The target is a bacterial polymerase nucleotidyl transferase domain-containing protein.

Target sequence: MSLPTFDTHGNLPAGIHLATWQEVKEILAFNPRRQELLSGLKLACESLKQVGCPRIYIGGSFATNKEFPGDFDVCWADETVDLEKLAEIDPVLLDFKNQRAAQKAKYGGELFLASDIADLHFFEDYLAFFQKDKVRGNAKGIIAIDL

Starting minibinder sequence: MRKMHRFEANGYIALVAEQASGEVLVEIADPEKAEEARAVQSGLKVKKEEILDAEEMLEKIKKEFPENLEEGFERVKKFAREHGKNVKVVELEL

Predicted starting complex, target first:
Amino acid sequence: MSLPTFDTHGNLPAGIHLATWQEVKEILAFNPRRQELLSGLKLACESLKQVGCPRIYIGGSFATNKEFPGDFDVCWADETVDLEKLAEIDPVLLDFKNQRAAQKAKYGGELFLASDIADLHFFEDYLAFFQKDKVRGNAKGIIAIDL
Amino acid sequence: MRKMHRFEANGYIALVAEQASGEVLVEIADPEKAEEARAVQSGLKVKKEEILDAEEMLEKIKKEFPENLEEGFERVKKFAREHGKNVKVVELEL
Repeated sequence: MSLPTFDTHGNLPAGIHLATWQEVKEILAFNPRRQELLSGLKLACESLKQVGCPRIYIGGSFATNKEFPGDFDVCWADETVDLEKLAEIDPVLLDFKNQRAAQKAKYGGELFLASDIADLHFFEDYLAFFQKDKVRGNAKGIIAIDL
Repeated sequence: MRKMHRFEANGYIALVAEQASGEVLVEIADPEKAEEARAVQSGLKVKKEEILDAEEMLEKIKKEFPENLEEGFERVKKFAREHGKNVKVVELEL
């Protein structure tokens, strides 16, 4: 039930690691900056839950042992989500202008639809994109939370 | 993803895609990357093909994609200025 230990590169081992909010808090929120990031992410997920989002995936530097990530990077399972309702209750989550500046301002990080294409050249969605270590070219782990 | 158009001219391509989110993504590829993109996309269904000039290309993009292109539209305009005489448009469907 706990997250695996970080590897020698600071990443989680390859795979999608299901965790509770408490497990994420205990393992990833180990300093005040990370606590701030997690708090903002939890607020965004309240809106996502209201519109039928069943799961999020946490990637990027927040899902590593990096001491001070600048923000969080999350993609959310969008296939069952009522996007019209989301636009009504929390349009910031569908505001992608200026590198998601509104999302960063409101929530402290960037949120993506898991099925959106992150890389048009390779036709790769965000769920797959988050599981790649771009520097080393190998797979890396991400965290899933059921909402 | 809702739809993607591939604009081909002089060995280059401009990819314009509307995401499930409504976000519009733009990628410009030089001839080497264009070959890779075509190979990766070879399994997608071709809905329509046509030949356009620069003005027709830009008009089609403005008409068919949401207004949230911003920086991507400047890149498409640059492509149209540089390559926009006989642009092959391939409309792709997932």

All structures and binding effects described here were computed, and none has been tested by experiment.

## Mutant 1: positions 19 and 33

For binder glutamine 19 to tyrosine and lysine 33 to histidine, the model predicted severely impaired binding. Gln19, on the binder's second strand, had rested against target Asp116 and Ile117 and hydrogen-bonded to the Ile117 backbone. Lys33, on the first helix, had touched target His121. The mutant could not be placed reliably. A tyrosine ring may have been too bulky so near the target backbone, and the starting sequence remained the working design.

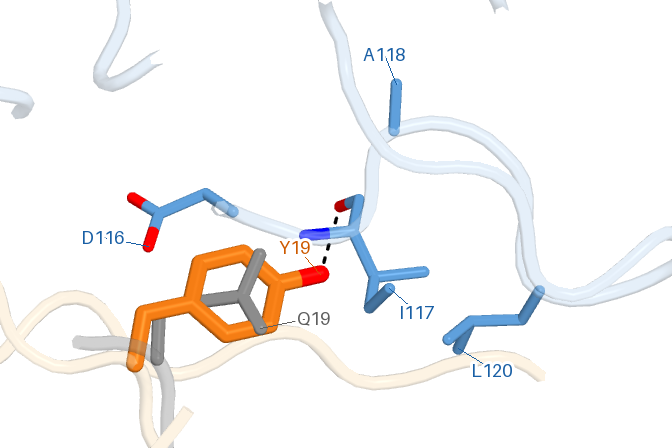
Glutamine 19 to tyrosine near target Asp116, Ile117, Ala118 and Leu120, with the old side chain gray, the new one orange and target residues blue. Dashes in these pictures mark polar contacts in a single prediction; some don't hold up in repeat predictions, and the text doesn't count them.

## Mutant 2: positions 25, 36 and 70

With leucine 25 to tyrosine, glutamate 36 to asparagine and glutamate 70 to arginine, the binder was predicted to fall far short of the working design. Leu25, on the third strand, had lain against target Leu120, and Glu70, on the third helix, against target Lys97. Glu36 had no stable partner. No dependable complex emerged, perhaps because tyrosine crowded a nonpolar contact or arginine repelled Lys97. The changes were dropped.

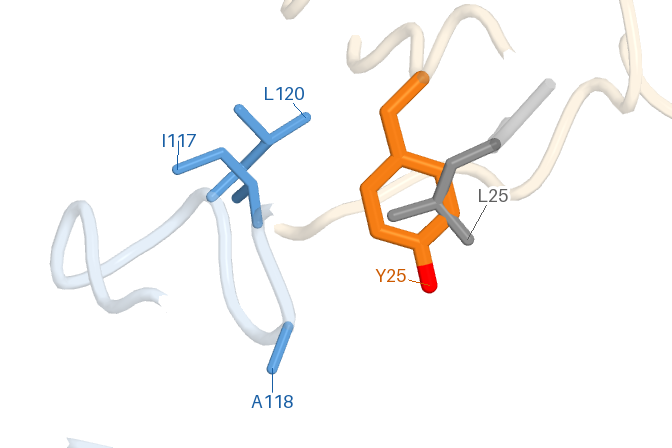
Leucine 25 to tyrosine beside target Ile117, Ala118 and Leu120.

## Mutant 3: positions 19 and 23

The mutant combining glutamine 19 to asparagine with glutamate 23 to isoleucine performed better than the working design in the predictions. Asn19 kept glutamine's contacts with a shorter side chain. Glu23, on the third strand, had touched target Phe96 and formed a salt bridge with target Arg100, but also sat near the negative Asp116. Ile23 kept only the Phe96 contact. Removing the repulsion and offering that ring a nonpolar partner plausibly outweighed the lost salt bridge, though Asn19 may have contributed. Both changes were carried forward.

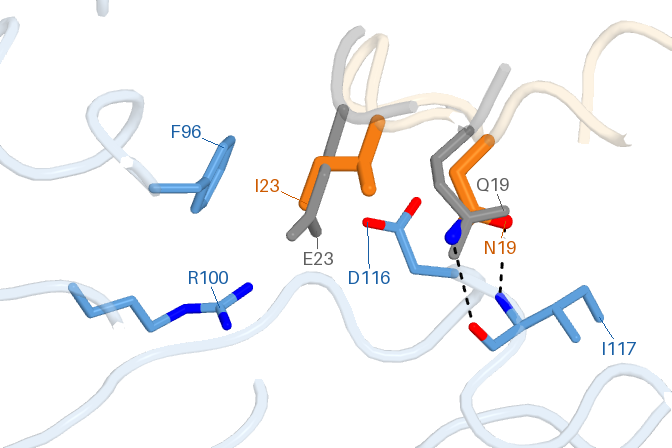
Glutamine 19 to asparagine and glutamate 23 to isoleucine, with target Phe96, Arg100, Asp116 and Ile117.

## Mutant 4: positions 25 and 26

After leucine 25 to phenylalanine and valine 26 to isoleucine, one would expect much weaker binding. Leu25 had nestled against target Ile117 and Leu120, while Val26 only grazed Leu120. The mutant had no convincing binding position and was discarded. Phenylalanine lacks tyrosine's hydroxyl, so this result and mutant 2 together suggested a problem with ring size at 25.

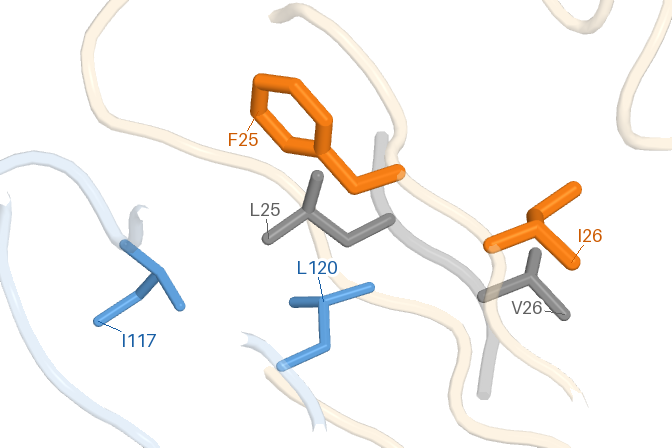
Leucine 25 to phenylalanine and valine 26 to isoleucine beside target Ile117 and Leu120.

## Mutant 5: positions 27, 33, 39 and 47

Once glutamate 27 to serine, lysine 33 to threonine, alanine 39 to glutamate and lysine 47 to valine were made, the predicted interaction strengthened. Glu27, on the third strand, had touched target Leu120 and, in the starting design, sat near the like-charged Asp119. Ser27 hydrogen-bonded to Asp119 and the Leu120 backbone, and contacted Leu120 and His121. Thr33 still touched His121, while 39 and 47 had no lasting target contact.

Elsewhere, binder Met4 met Leu120, Leu15 met His121 and Asn19 hydrogen-bonded to Asp116, while Met1 left Ile117 and Phe123, and Ser21 left Leu113. A small hydroxyl replacing an acid was the likeliest benefit, though it was not tested alone. This became the working design.

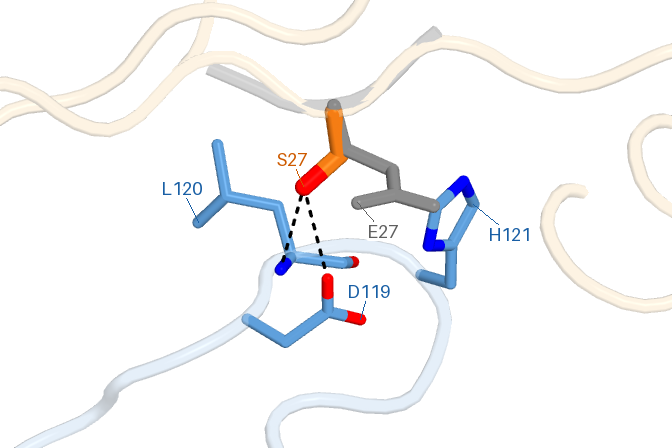
Glutamate 27 to serine with target Asp119, Leu120 and His121, the old binder overlaid on the new pose.

## Mutant 6: positions 23, 27, 37 and 70

For isoleucine 23 to glycine, serine 27 to histidine, alanine 37 to valine and glutamate 70 to serine, the model indicated impaired binding. Glycine gave up Ile23's contacts with target Phe96 and Phe112. His27 hydrogen-bonded to target His121 but lost serine's bonds to Asp119 and Leu120. Val37 still touched His121, and Ser70 lost faint contacts with target Asn98 and Gln99. The binder shifted, and although Glu36 gained a hydrogen bond to His121, the contacts recently gained by Met4, Leu15 and Asn19 disappeared. Lost packing at 23 and added bulk at 27 were plausible causes. Nothing was kept.

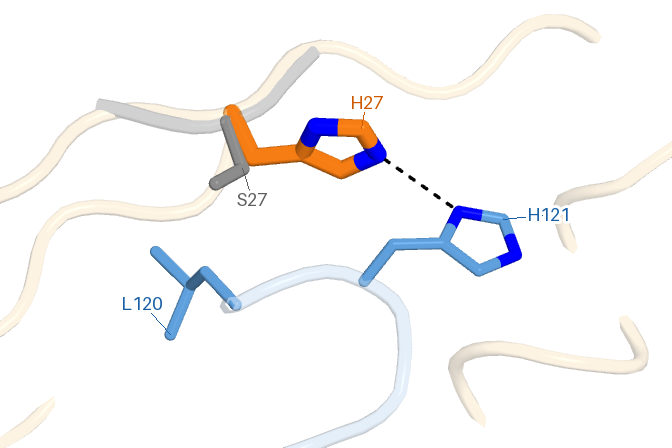
Serine 27 to histidine with target Leu120 and His121, the old binder overlaid on the new pose.

## Mutant 7: positions 21 and 70

With serine 21 to asparagine and glutamate 70 to lysine, the binder was computed to underperform the working design. Ser21, in the loop between the second and third strands, had touched target Phe96 and hydrogen-bonded to Asp116 through backbone and side chain. Asn21 kept all this and added contact with target Leu113, while Lys70 only brushed Gln99. The contacts did not explain the decline, and the mutant was set aside.

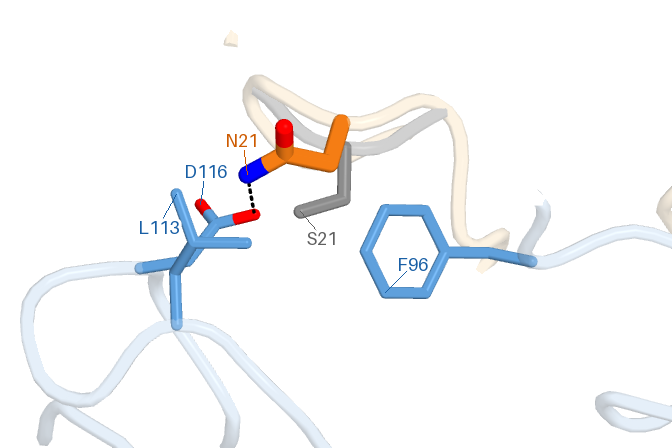
Serine 21 to asparagine with target Phe96, Leu113 and Asp116.

## Mutant 8: positions 36, 68 and 94

The mutant with glutamate 36 to glutamine, asparagine 68 to histidine and leucine 94 to phenylalanine was predicted to perform on par with the working design. Gln36 touched target Phe122 as glutamate had, and His68 lost a marginal contact with Lys97. At the binder's C terminus, Phe94 kept target Phe123 and also reached Ile117, but Ser27 lost its Asp119 bond and its packing against Leu120. Gains and losses may have cancelled, and the working design stood.

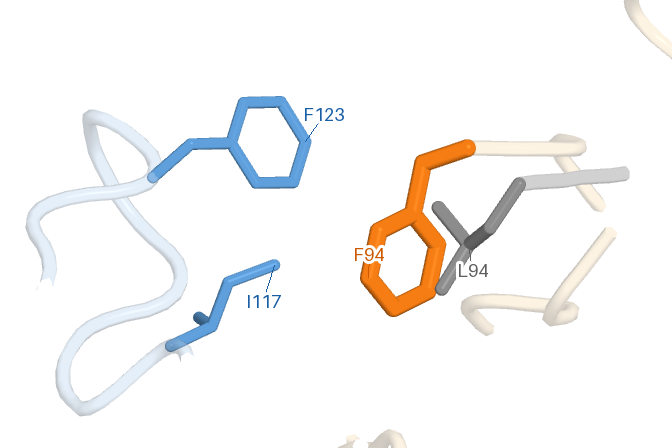
Leucine 94 to phenylalanine with target Ile117 and Phe123.

## Mutant 9: positions 17, 20, 21 and 70

Given alanine 17 to phenylalanine, alanine 20 to leucine, serine 21 to aspartate and glutamate 70 to arginine, one would expect far weaker binding. Ala17 had lain against target Leu120, Ala20 and Ser21 had hydrogen-bonded to Asp116, and Glu70 had skimmed Asn98 and Gln99. No credible complex was found. Asp21 may have repelled Asp116, or Phe17 may have crowded Leu120. None of the changes was retained.

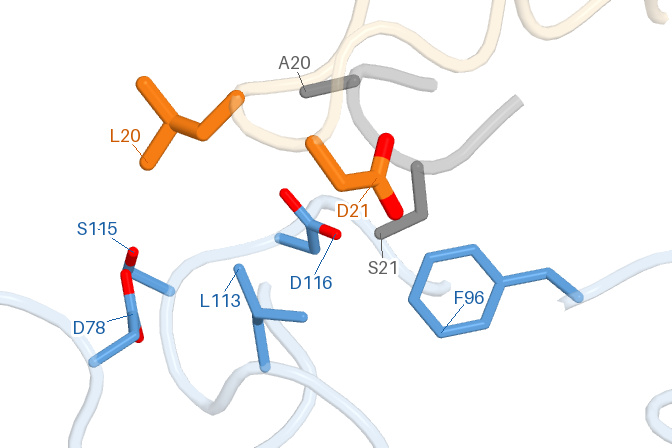
Serine 21 to aspartate and alanine 20 to leucine, with target Asp78, Phe96, Leu113, Ser115 and Asp116.

## Mutant 10: positions 15 and 37

Once leucine 15 to phenylalanine and alanine 37 to glycine were made, the modelled interaction was badly undermined. Leu15, on the second strand, had touched target Leu120 and His121, but Phe15 kept only Leu120. Gly37 barely reached His121, which alanine had supported. Ser21 regained Leu113, but Asn19 lost its Asp116 bond, Ile23 left Phe112 and Leu25 left Ala118. The ring may have unsettled the fit, and glycine may have loosened the first helix. Both were rejected.

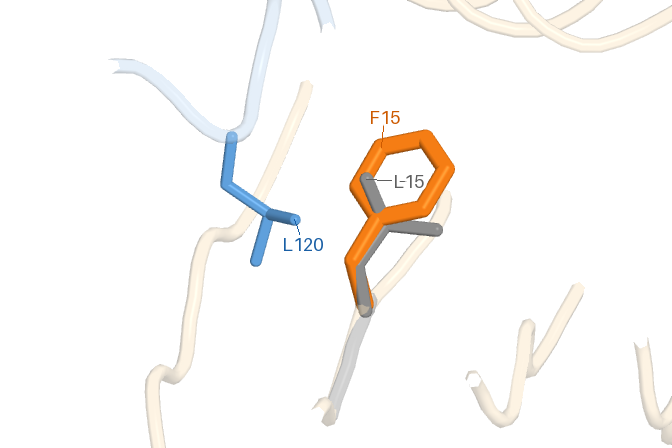
Leucine 15 to phenylalanine with target Leu120, the old binder overlaid on the new pose.

## Mutant 11: positions 28 and 71

For isoleucine 28 to leucine and glutamate 71 to aspartate, the model predicted essentially unaltered binding. Residue 28 hydrogen-bonded to target His121 through its own backbone, and leucine preserved that bond. Asp71, on the third helix, met target Gln99 more fully than glutamate had, without evident benefit. The working design was unchanged.

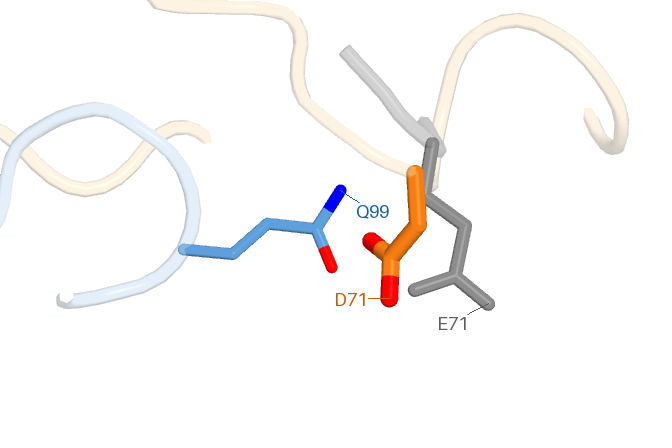
Glutamate 71 to aspartate beside target Gln99.

## Mutant 12: positions 15, 19, 27 and 44

With leucine 15 to serine, asparagine 19 to phenylalanine, serine 27 to arginine and leucine 44 to phenylalanine, the binder was predicted to underperform by a wide margin. It could not be positioned with confidence and was discarded. Ser15 offered target Leu120 little nonpolar surface, and phenylalanine could not reproduce Asn19's side-chain hydrogen bonding near Asp116 and Ile117. Arg27 could in principle pair with Asp119 but may have been too large. Leu44 had contacted target Phe123. Any of these changes could have been responsible.

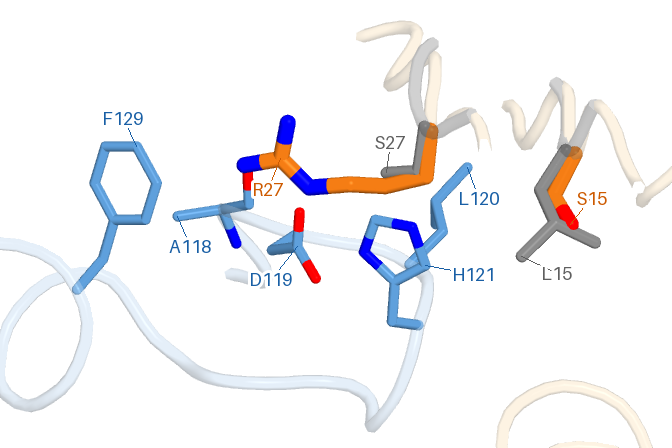
Serine 27 to arginine and leucine 15 to serine, overlaid on the earlier design's pose, with target Ala118, Asp119, Leu120, His121 and Phe129.

## Mutant 13: positions 15, 28, 29 and 71

The mutant carrying leucine 15 to arginine, isoleucine 28 to valine, alanine 29 to phenylalanine and glutamate 71 to serine fared worse than the working design in the predictions. Arg15 touched target Leu120 and hydrogen-bonded to its backbone, but left His121. Phe29 contacted His121 more fully than alanine had, yet Val28 lost the backbone bond to it. Ser71 still only grazed Gln99. Ser27 also lost Asp119 and His121, and Met4 lost Leu120. The new contacts apparently did not make up for these losses, and nothing was kept.

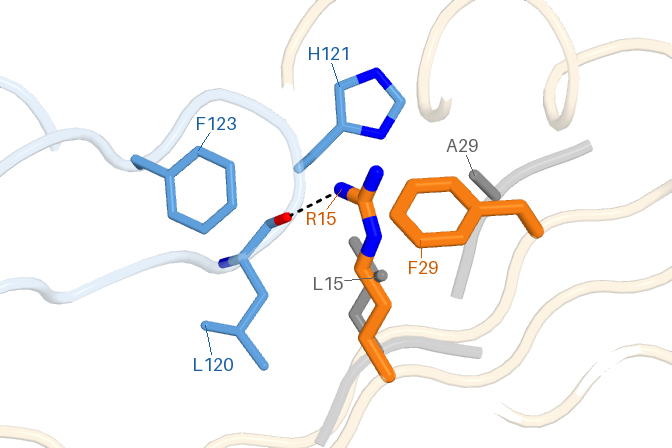
Leucine 15 to arginine and alanine 29 to phenylalanine, with target Leu120, His121 and Phe123.

## Mutant 14: positions 13, 71 and 76

After isoleucine 13 to leucine, glutamate 71 to lysine and valine 76 to alanine, one would expect tighter binding. Residues 13 and 76 had no consistent target contact before or after. Lys71 settled against target Gln99, but Asp71 had done so in mutant 11 without a gain, so that contact alone did not explain the result. Charge or adjustments within the binder may have mattered. All three changes entered the working design.

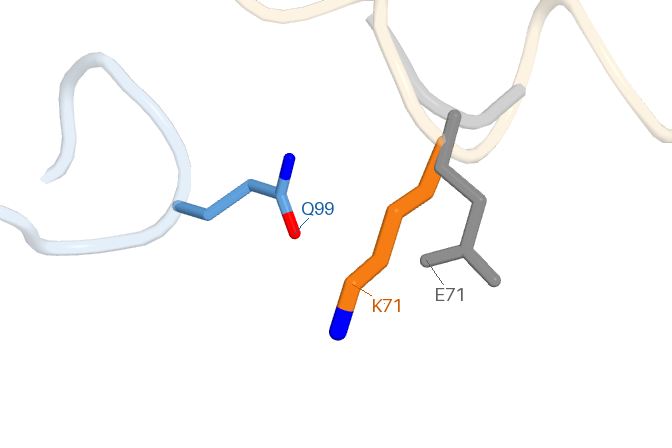
Glutamate 71 to lysine beside target Gln99.

## Mutant 15: positions 21, 23 and 36

Once serine 21 to threonine, isoleucine 23 to leucine and glutamate 36 to proline were made, the predicted interaction weakened sharply. Ser21 had bonded to target Asp116, Ile23 had touched Phe96 and Phe112, and Glu36 had touched Phe122. No trustworthy complex remained. Proline may have disrupted the first helix, although altered branching at 21 or 23 could also have spoiled the fit. The mutant was dropped.

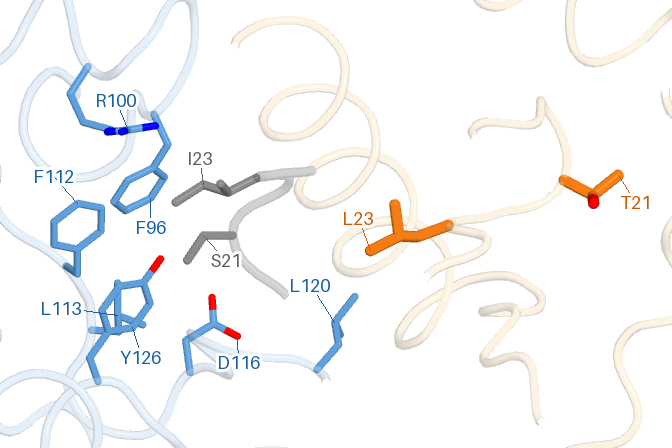
Serine 21 to threonine and isoleucine 23 to leucine, overlaid on the earlier design's pose, with target Phe96, Arg100, Phe112, Leu113, Asp116, Leu120 and Tyr126.

## The resulting design

The best design was mutant 14, which included the changes from mutants 3 and 5. Its interface was modelled with confidence, and its predicted binding was far better than the starting design's.

Final sequence: MRKMHRFEANGYLALVAENASGIVLVSIADPETAEEAREVQSGLKVVKEEILDAEEMLEKIKKEFPENLEKGFERAKKFAREHGKNVKVVELEL

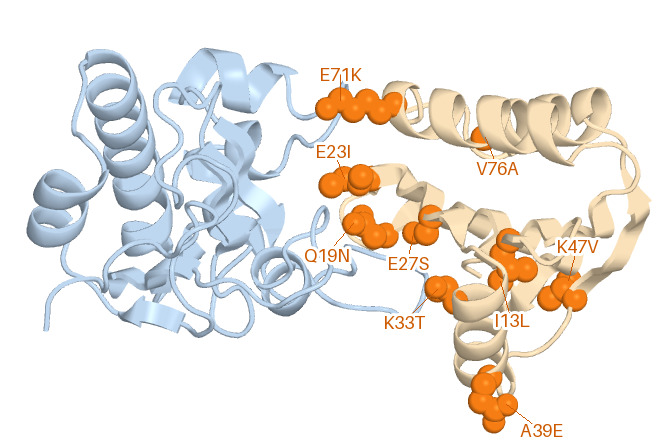
The whole final complex, with the target pale blue, the binder pale orange and side chains differing from the start as orange spheres.

The predictions favored a binder fitted around the target loop from Asp116 to Phe123. Target Leu120 was best served by nonaromatic, nonpolar side chains: binder Met4, Leu15, Ala17 and Leu25. The acidic Asp116 and Asp119 suited small, neutral hydrogen-bonding partners, namely binder Asn19, Ser21 and Ser27. Binder Ile23 gave target Phe96 and Phe112 a hydrophobic partner. Target His121 met binder Thr33, Ala37 and the backbone of residue 28, while Phe123 met Val40, Leu44 and Leu94, among others. At the edge, binder Asn68, Glu70 and Lys71 met target Lys97 to Gln99.

The predictions disfavored aromatic rings at binder positions 15, 17, 19 and 25, larger residues at 21 and 27, acids near the target's aspartates, glycine at 23, and glycine or proline in the first helix. Because every mutant combined changes, these preferences are inferences, best supported where a pattern recurred.